Let's begin with a 65-residue minibinder set against hypoxanthine/guanine phosphoribosyltransferase from Methanocorpusculum labreanum. Every structure and binding effect here comes from prediction, with nothing measured in a laboratory.

The target sequence: MLEILKESLLTCPMVKREKDGVVYNYFINPLTDGIPEVTAELLRDVTAAMMVSLDLKNVDKIVVSEAMGIHIGTALTLATGIPFVVIRKREYRLPGEVVIGQETGYSKGTLYMNCVHKGDRVVIIDDVISTGGTIKGILPALKIAGAELVDILFVVNRGSPDIGIPYKTLVTIDVDENGVKIIDSAF

The starting design: DEKEEREIEEDLVERLVELYNLKQRVKEAAKANGGDEDLIEMIEELEEMIEELKEIIREFVKLMQ

Backbone model:
Amino acid sequence: MLEILKESLLTCPMVKREKDGVVYNYFINPLTDGIPEVTAELLRDVTAAMMVSLDLKNVDKIVVSEAMGIHIGTALTLATGIPFVVIRKREYRLPGEVVIGQETGYSKGTLYMNCVHKGDRVVIIDDVISTGGTIKGILPALKIAGAELVDILFVVNRGSPDIGIPYKTLVTIDVDENGVKIIDSAF
Amino acid sequence: DEKEEREIEEDLVERLVELYNLKQRVKEAAKANGGDEDLIEMIEELEEMIEELKEIIREFVKLMQ
């Protein structure tokens, strides 16, 4: 089921970055970067794994974040008929818009959630979790909107952060100077 | 062989897609008809079929590893 995704992670290009004397290994992957091409087979397999893994009982909406959650949300919506909404970097100032600050003191930016209403039952999906900073901002926003969180899934896990609640992942990786290693997989 | 196993997996997943889309259509119909009891029961039956098919897919994939 996840062979194409796993192969893409094991063979992906690596870029070394150094900042303030710290070396960071950056991997480049179709799912997380759109490089190289996001193929139909990759999306089909990831979508199948998501459908098998997620609790989708009485789910009203799929919640994703731009940019790299959009193709995943699109594929899952086409497969399940459940509509999706996108958390944006752009403010619209529409009624019911929820502002999402990044509260943990890491990098910047503000996110804006629209079209999540009181009583909505939602799942959150995204391409990767590392520090968990973004999801930790989204969780209070769901409370402000009055929505119920049914399930959370990240396709790739690169940190296994504690976010205060359980979440699902498809592939857990470790990244070093030699590349990507797969250390756990749901399939 | 691996080609046949891949085709079976794809067929099972396509059946899951069909069940999810049918469930969504019935759910929308139930909302439009004020929560018709027959439509709600059909949703519950579809949920059971979905959970059974998910388990079949998990077992099939595990067996083929």

The binder lays two helices against the target. Along its first helix, R6 forms a salt bridge with target D45, while V13, L16, V17 and Y20 cover a largely nonpolar patch around target A48, M51 and A79. Binder Y20, N21, K23 and K27 hydrogen bond to the target's backbone. On the second helix, K54, I57 and R58 gather around target V52.

We compare each variant with the parent sequence, meaning the best design so far.

## Variant 1: positions 23 and 27

We start on the first helix, with K to R at position 23 and K to L at position 27. The pair comes out about level in the prediction. Arginine keeps the hydrogen bond to the backbone of target L56. Leucine gives up the backbone bond to target V59 and the salt bridge with D60, so those appear dispensable here. The parent stays.

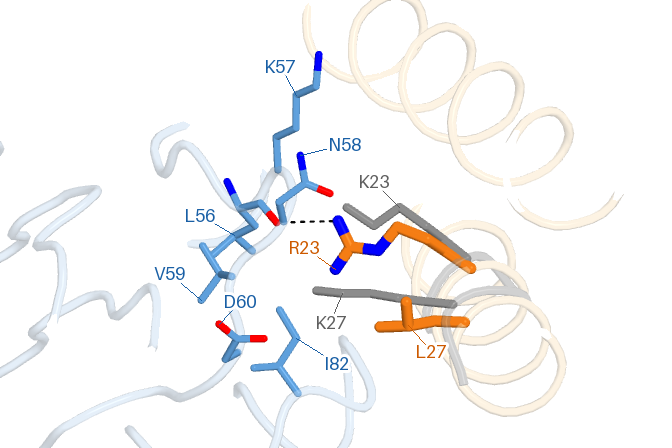
K to R at 23 and K to L at 27 near target L56, V59 and D60, with old side chains gray, new ones orange and target residues blue. Dashes in these pictures mark polar contacts in a single prediction; some don't hold up in repeat predictions, and the text doesn't count them.

## Variant 2: position 9

Next is E to R at position 9, early in the first helix, and the prediction hardly moves. Glutamate touches target M1 but sits near the similarly charged D45. Arginine keeps the M1 contact and makes a salt bridge with D45. That sounds attractive, yet exposed charge pairs often yield little, and we keep the parent.

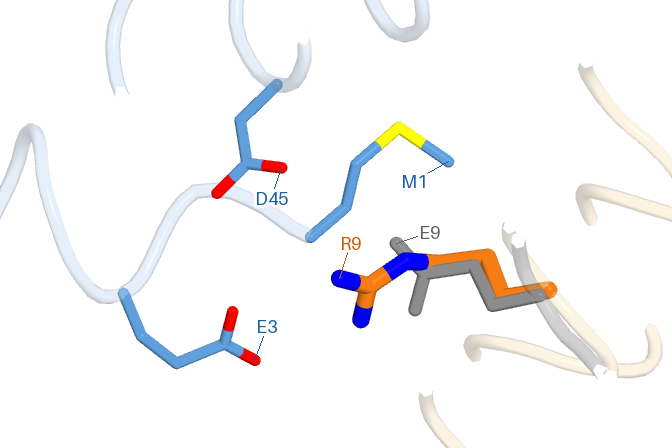
E to R at 9, with target M1, E3 and D45.

## Variant 3: position 47

On the second helix, E to D at position 47 finishes even with the parent. The shorter acid still rests against target K57. Binder K23 loses its backbone bond and Q24 its contact with target I82, at no evident cost. The mutation is set aside.

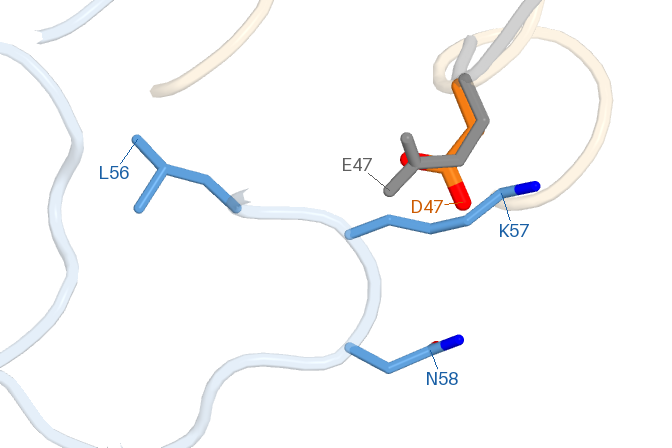
E to D at 47, beside target L56, K57 and N58.

## Variant 4: position 10

With E to L at position 10, the predicted result is essentially unchanged. This first-helix glutamate has no lasting contact with the target, and leucine only grazes target R44, probably burying too little surface to matter. The parent remains.

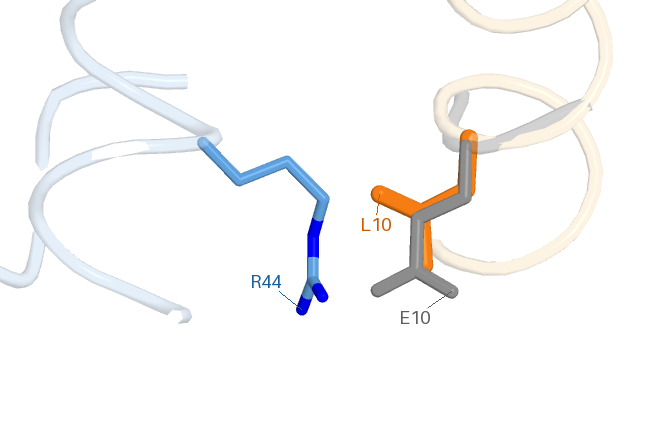
E to L at 10, near target R44.

## Variant 5: positions 9 and 21

Now take E to P at position 9 with N to T at position 21. This variant comes out behind in the prediction and is dropped. Proline loses touch with target M1 and, lacking a backbone NH, may disturb the first helix. Threonine leans against target T80 but lacks asparagine's bond to the A79 backbone. Either change could be responsible.

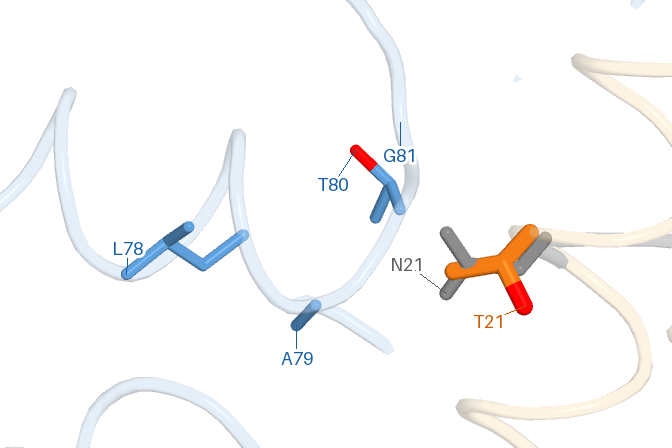
N to T at 21, with target L78, A79, T80 and G81.

## Variant 6: position 6

Near the start of the first helix, R to A at position 6 gives a predicted tie. The salt bridge with target D45 disappears, but binder E9 also stops sitting close to that acid, and binder E47 finds the backbone of target N58. These changes may offset one another. We keep arginine.

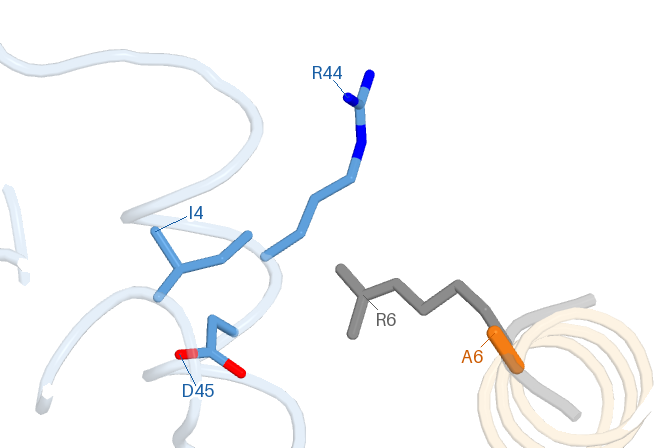
R to A at 6, near target I4, R44 and D45.

## Variant 7: position 21

N to Q at position 21 comes out ahead in the prediction. Asparagine bonds to the backbone of target A79, whereas glutamine, one methylene longer, reaches both L78 and A79. Binder E47 also gains a bond to the target N58 backbone. The extra reach plausibly lets the amide meet backbone groups exposed at the end of a target helix. This becomes the parent sequence.

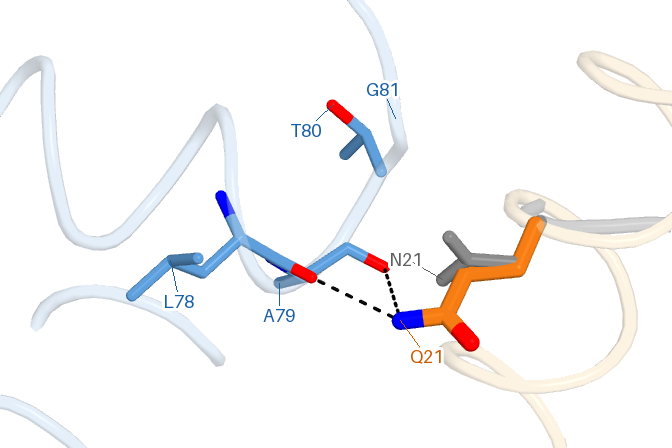
N to Q at 21, with target L78, A79, T80 and G81.

## Variant 8: positions 17 and 27

Here we combine V to I at position 17 with K to Y at position 27, and the prediction puts the pair ahead. Isoleucine offers target M51 and A79 a little more nonpolar bulk than valine. Tyrosine replaces lysine's links to target V59 and D60 by lying against N58 and D60, hydrogen bonding to D60 and the N58 backbone. Binder Q21 adds contact with target T80, while E47 loses its backbone bond. Closer packing may explain the gain, though we cannot divide the credit. Both mutations carry forward.

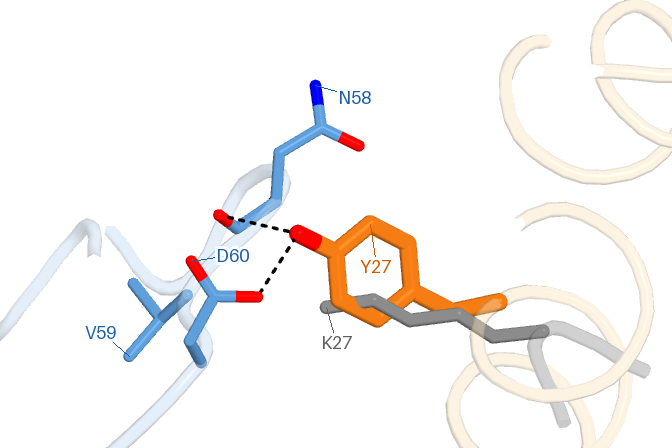
K to Y at 27, with target N58, V59 and D60.

## Variant 9: positions 23 and 24

K to N at position 23, together with Q to E at position 24, falls behind in the prediction. Asparagine loses the bond to the target L56 backbone and only brushes K57 and N58. Glutamate retains contact with target G81 and I82, but brings a charge to that nonpolar surface, which may be costly. The effects are not separated, and neither mutation is kept.

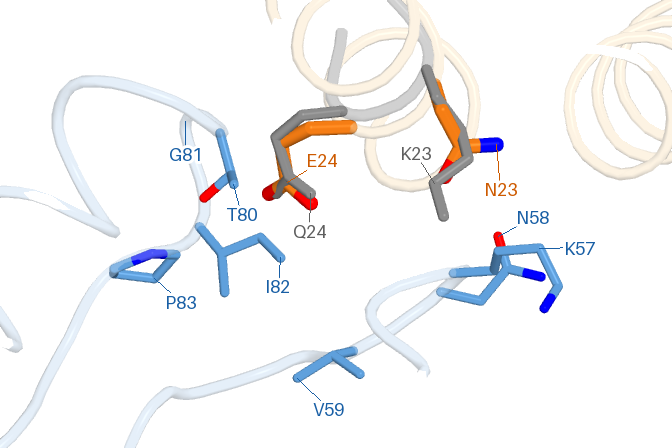
K to N at 23 and Q to E at 24, near target K57, N58, G81 and I82.

## Variant 10: position 47

For E to Q at position 47, the prediction is a draw. The neutral amide lies against target K57 as the acid does, suggesting that this contact needs no negative charge. The parent stands.

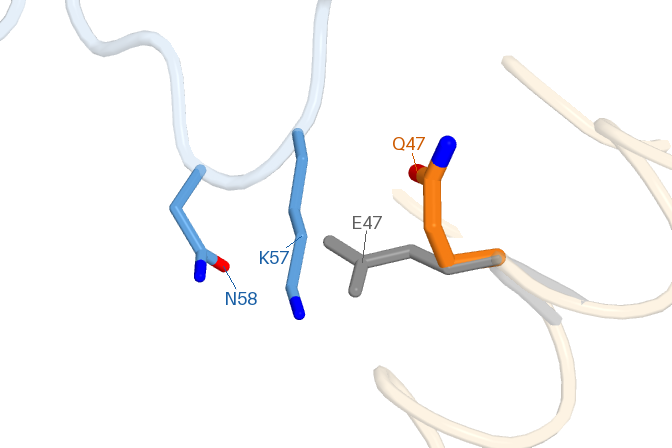
E to Q at 47, beside target K57 and N58.

## Variant 11: positions 9 and 27

Pairing E to D at position 9 with Y to P at position 27 leaves the design far behind in the prediction. Aspartate no longer reaches target M1, and proline loses all of tyrosine's contacts with target N58 and D60. Since leucine was tolerated at 27 without such contacts, helix disruption by proline is a reasonable suspect, although aspartate may contribute. We discard both.

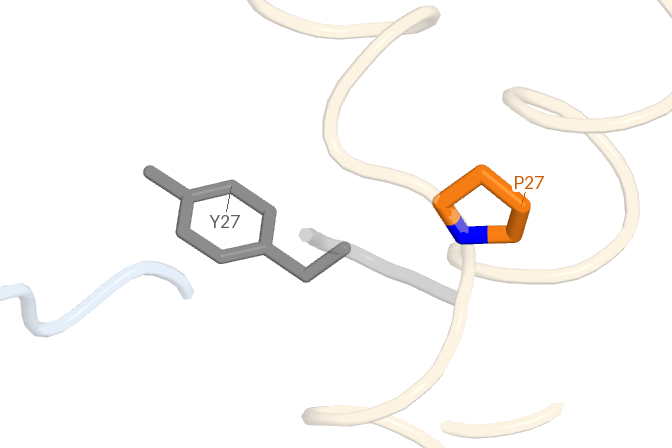
Y to P at 27, with the old binder laid onto the new pose and no target residue near enough to draw.

## Variant 12: position 16

In the middle of the first helix, L to M at position 16 comes out neither ahead nor behind in the prediction. Methionine keeps leucine's contact with target M51 and extends to V52. Either nonpolar side chain seems adequate, and leucine stays.

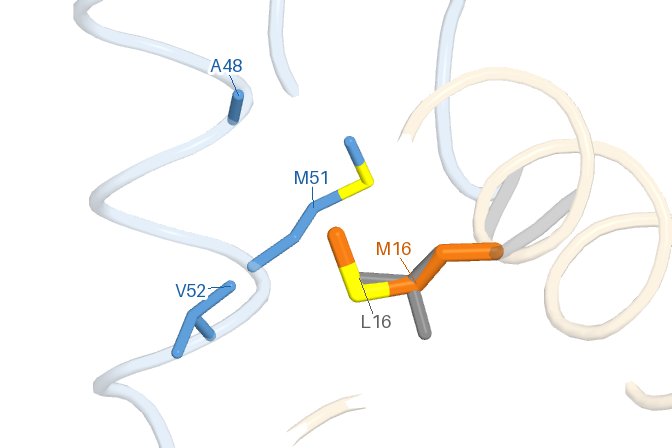
L to M at 16, with target A48, M51 and V52.

## Variant 13: positions 17 and 20

Consider I to F at position 17 with Y to T at position 20. The prediction places this roughly alongside the parent. Phenylalanine spreads beyond target M51 and A79 to R44, T47 and A48, and binder E10, V13 and E14 also engage R44. Threonine still touches target M51 and T80, but loses L56 and the M51 backbone bond. Gains and losses may cancel, and neither mutation is adopted.

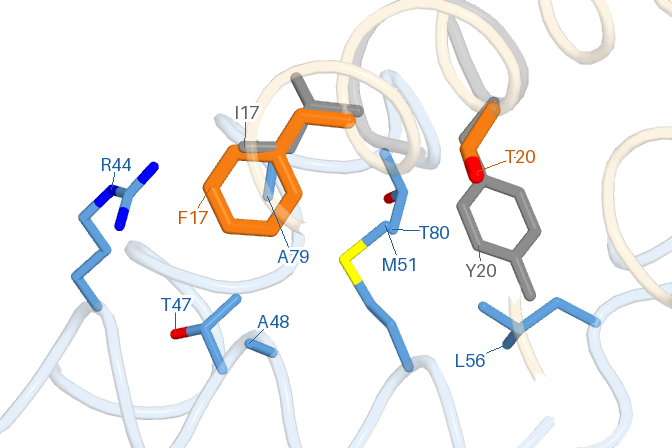
I to F at 17 and Y to T at 20, around target R44, A48, M51, A79 and T80.

## Variant 14: positions 23 and 44

K to Q at position 23 and E to D at position 44 together move ahead in the prediction. Glutamine gives up the bond to the target L56 backbone, retaining only slight contact with L56 and K57. On the second helix, where glutamate had no stable partner, aspartate forms a salt bridge with target K57. Binder I43 also settles against K57, though E47 now lies near the like-charged target D55. Removing a nearby positive charge while repositioning an acid may suit K57, but neither mutation is tested alone. Both enter the parent sequence.

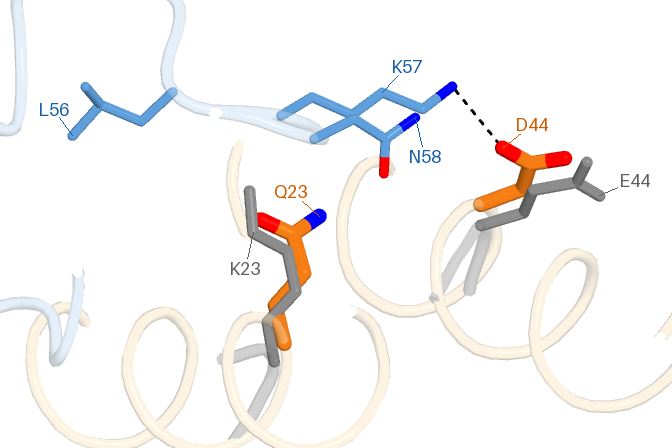
K to Q at 23 and E to D at 44, around target L56, K57 and N58.

## Variant 15: positions 9 and 23

With E to F at position 9 and Q to W at position 23, the design lands far behind in the prediction. Phenylalanine keeps contact with target M1, and tryptophan presses against target K57 and N58. However, binder I43 and D44 lose K57, and Y27 loses its bond to the N58 backbone. A new salt bridge from binder E10 to target R44 does not rescue it. Tryptophan may crowd the loop, though phenylalanine could share the blame. The parent holds.

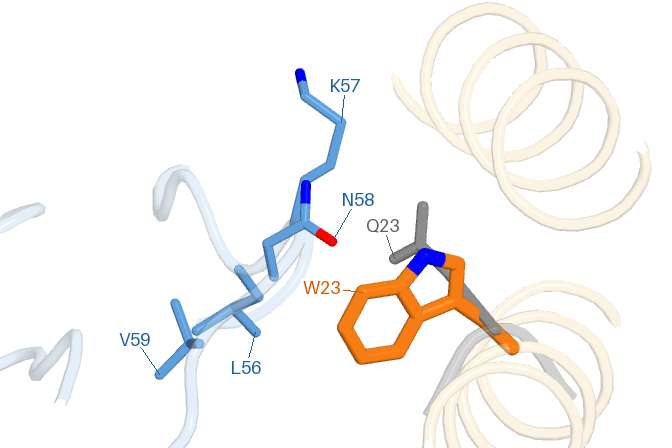
Q to W at 23, with target L56, K57, N58 and V59.

## Variant 16: position 6

R to K at position 6 makes no appreciable difference to the prediction. Lysine preserves the salt bridge with target D45, and the earlier alanine suggests little depends on it anyway. Arginine remains.

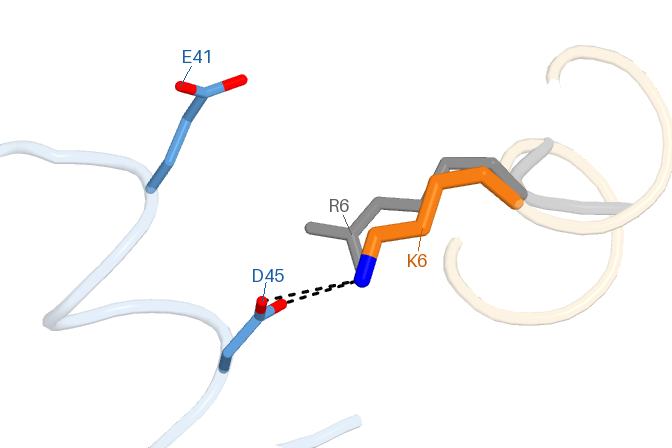
R to K at 6, near target E41 and D45.

## Variant 17: positions 9 and 20

E to W at position 9 plus Y to W at position 20 comes out far behind in the prediction. Binder W9 reaches past target M1 to A48 and F187 and hydrogen bonds to D45. Binder W20 keeps tyrosine's packing partners but moves its backbone bond from target M51 to T80. The whole binder repositions, with Q21 losing its packing against target T80 and Q24 leaving G81 and I82. The larger rings may prevent the helix from seating as before. Neither is retained.

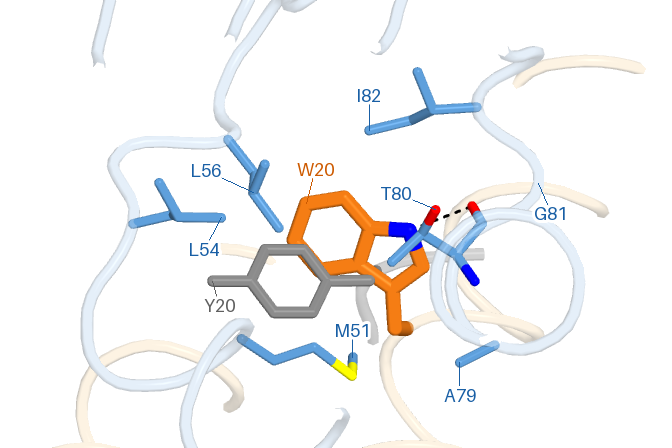
Y to W at 20, among target M51, L56, A79 and T80.

## Variant 18: positions 9 and 21

E to W at position 9, this time with Q to I at position 21, ends up behind in the prediction. Tryptophan again touches target M1 and A48 and bonds to D45. Isoleucine rests against target A79 and T80, but its side chain cannot make glutamine's bonds to the L78 and A79 backbone. That loss fits the other results at 21, though tryptophan's role remains unresolved. We keep the parent.

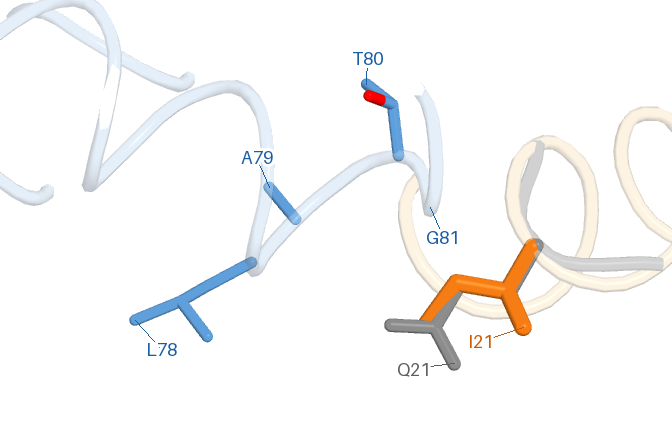
Q to I at 21, with target L78, A79, T80 and G81.

## The resulting design

The best design overall is variant 14: DEKEEREIEEDLVERLIELYQLQQRVYEAAKANGGDEDLIEMIDELEEMIEELKEIIREFVKLMQ

It carries I17, Q21, Q23, Y27 and D44, and comes out far ahead of the start in the prediction. Its modelled interface is confident and also includes a salt bridge from binder K31 to target D60.

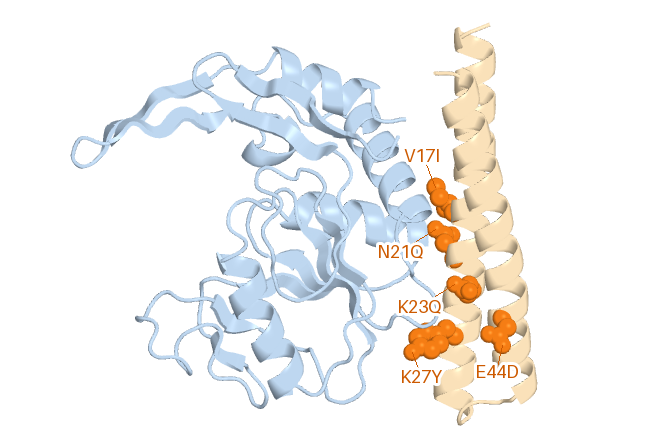
The final complex, with the target pale blue, the binder pale orange and side chains that differ from the start as orange spheres.

So what does this target want? The predictions favor a nonpolar center, with binder V13, L16, I17 and Y20 over target A48, M51 and A79. Binder K54, I57 and R58 flank target V52 throughout, though we never vary them.

Around that center, they favor side chains suited to the target's exposed backbone and loops. Glutamine at binder position 21 is the clearest case, improving the prediction on its own. Tyrosine at 27 against target N58 and D60 is favored alongside I17, and aspartate at 44 against target K57 alongside Q23. The single mutations at binder positions 6, 9, 10, 16 and 47 change little.

The predictions discourage proline in the first helix, large aromatic replacements at 9, tryptophan at 20 or 23, losing the amide at 21, and N23 combined with E24. Each warning comes from paired mutations, so individual blame stays uncertain. Above all, they favor additions that leave the neighboring contacts in place.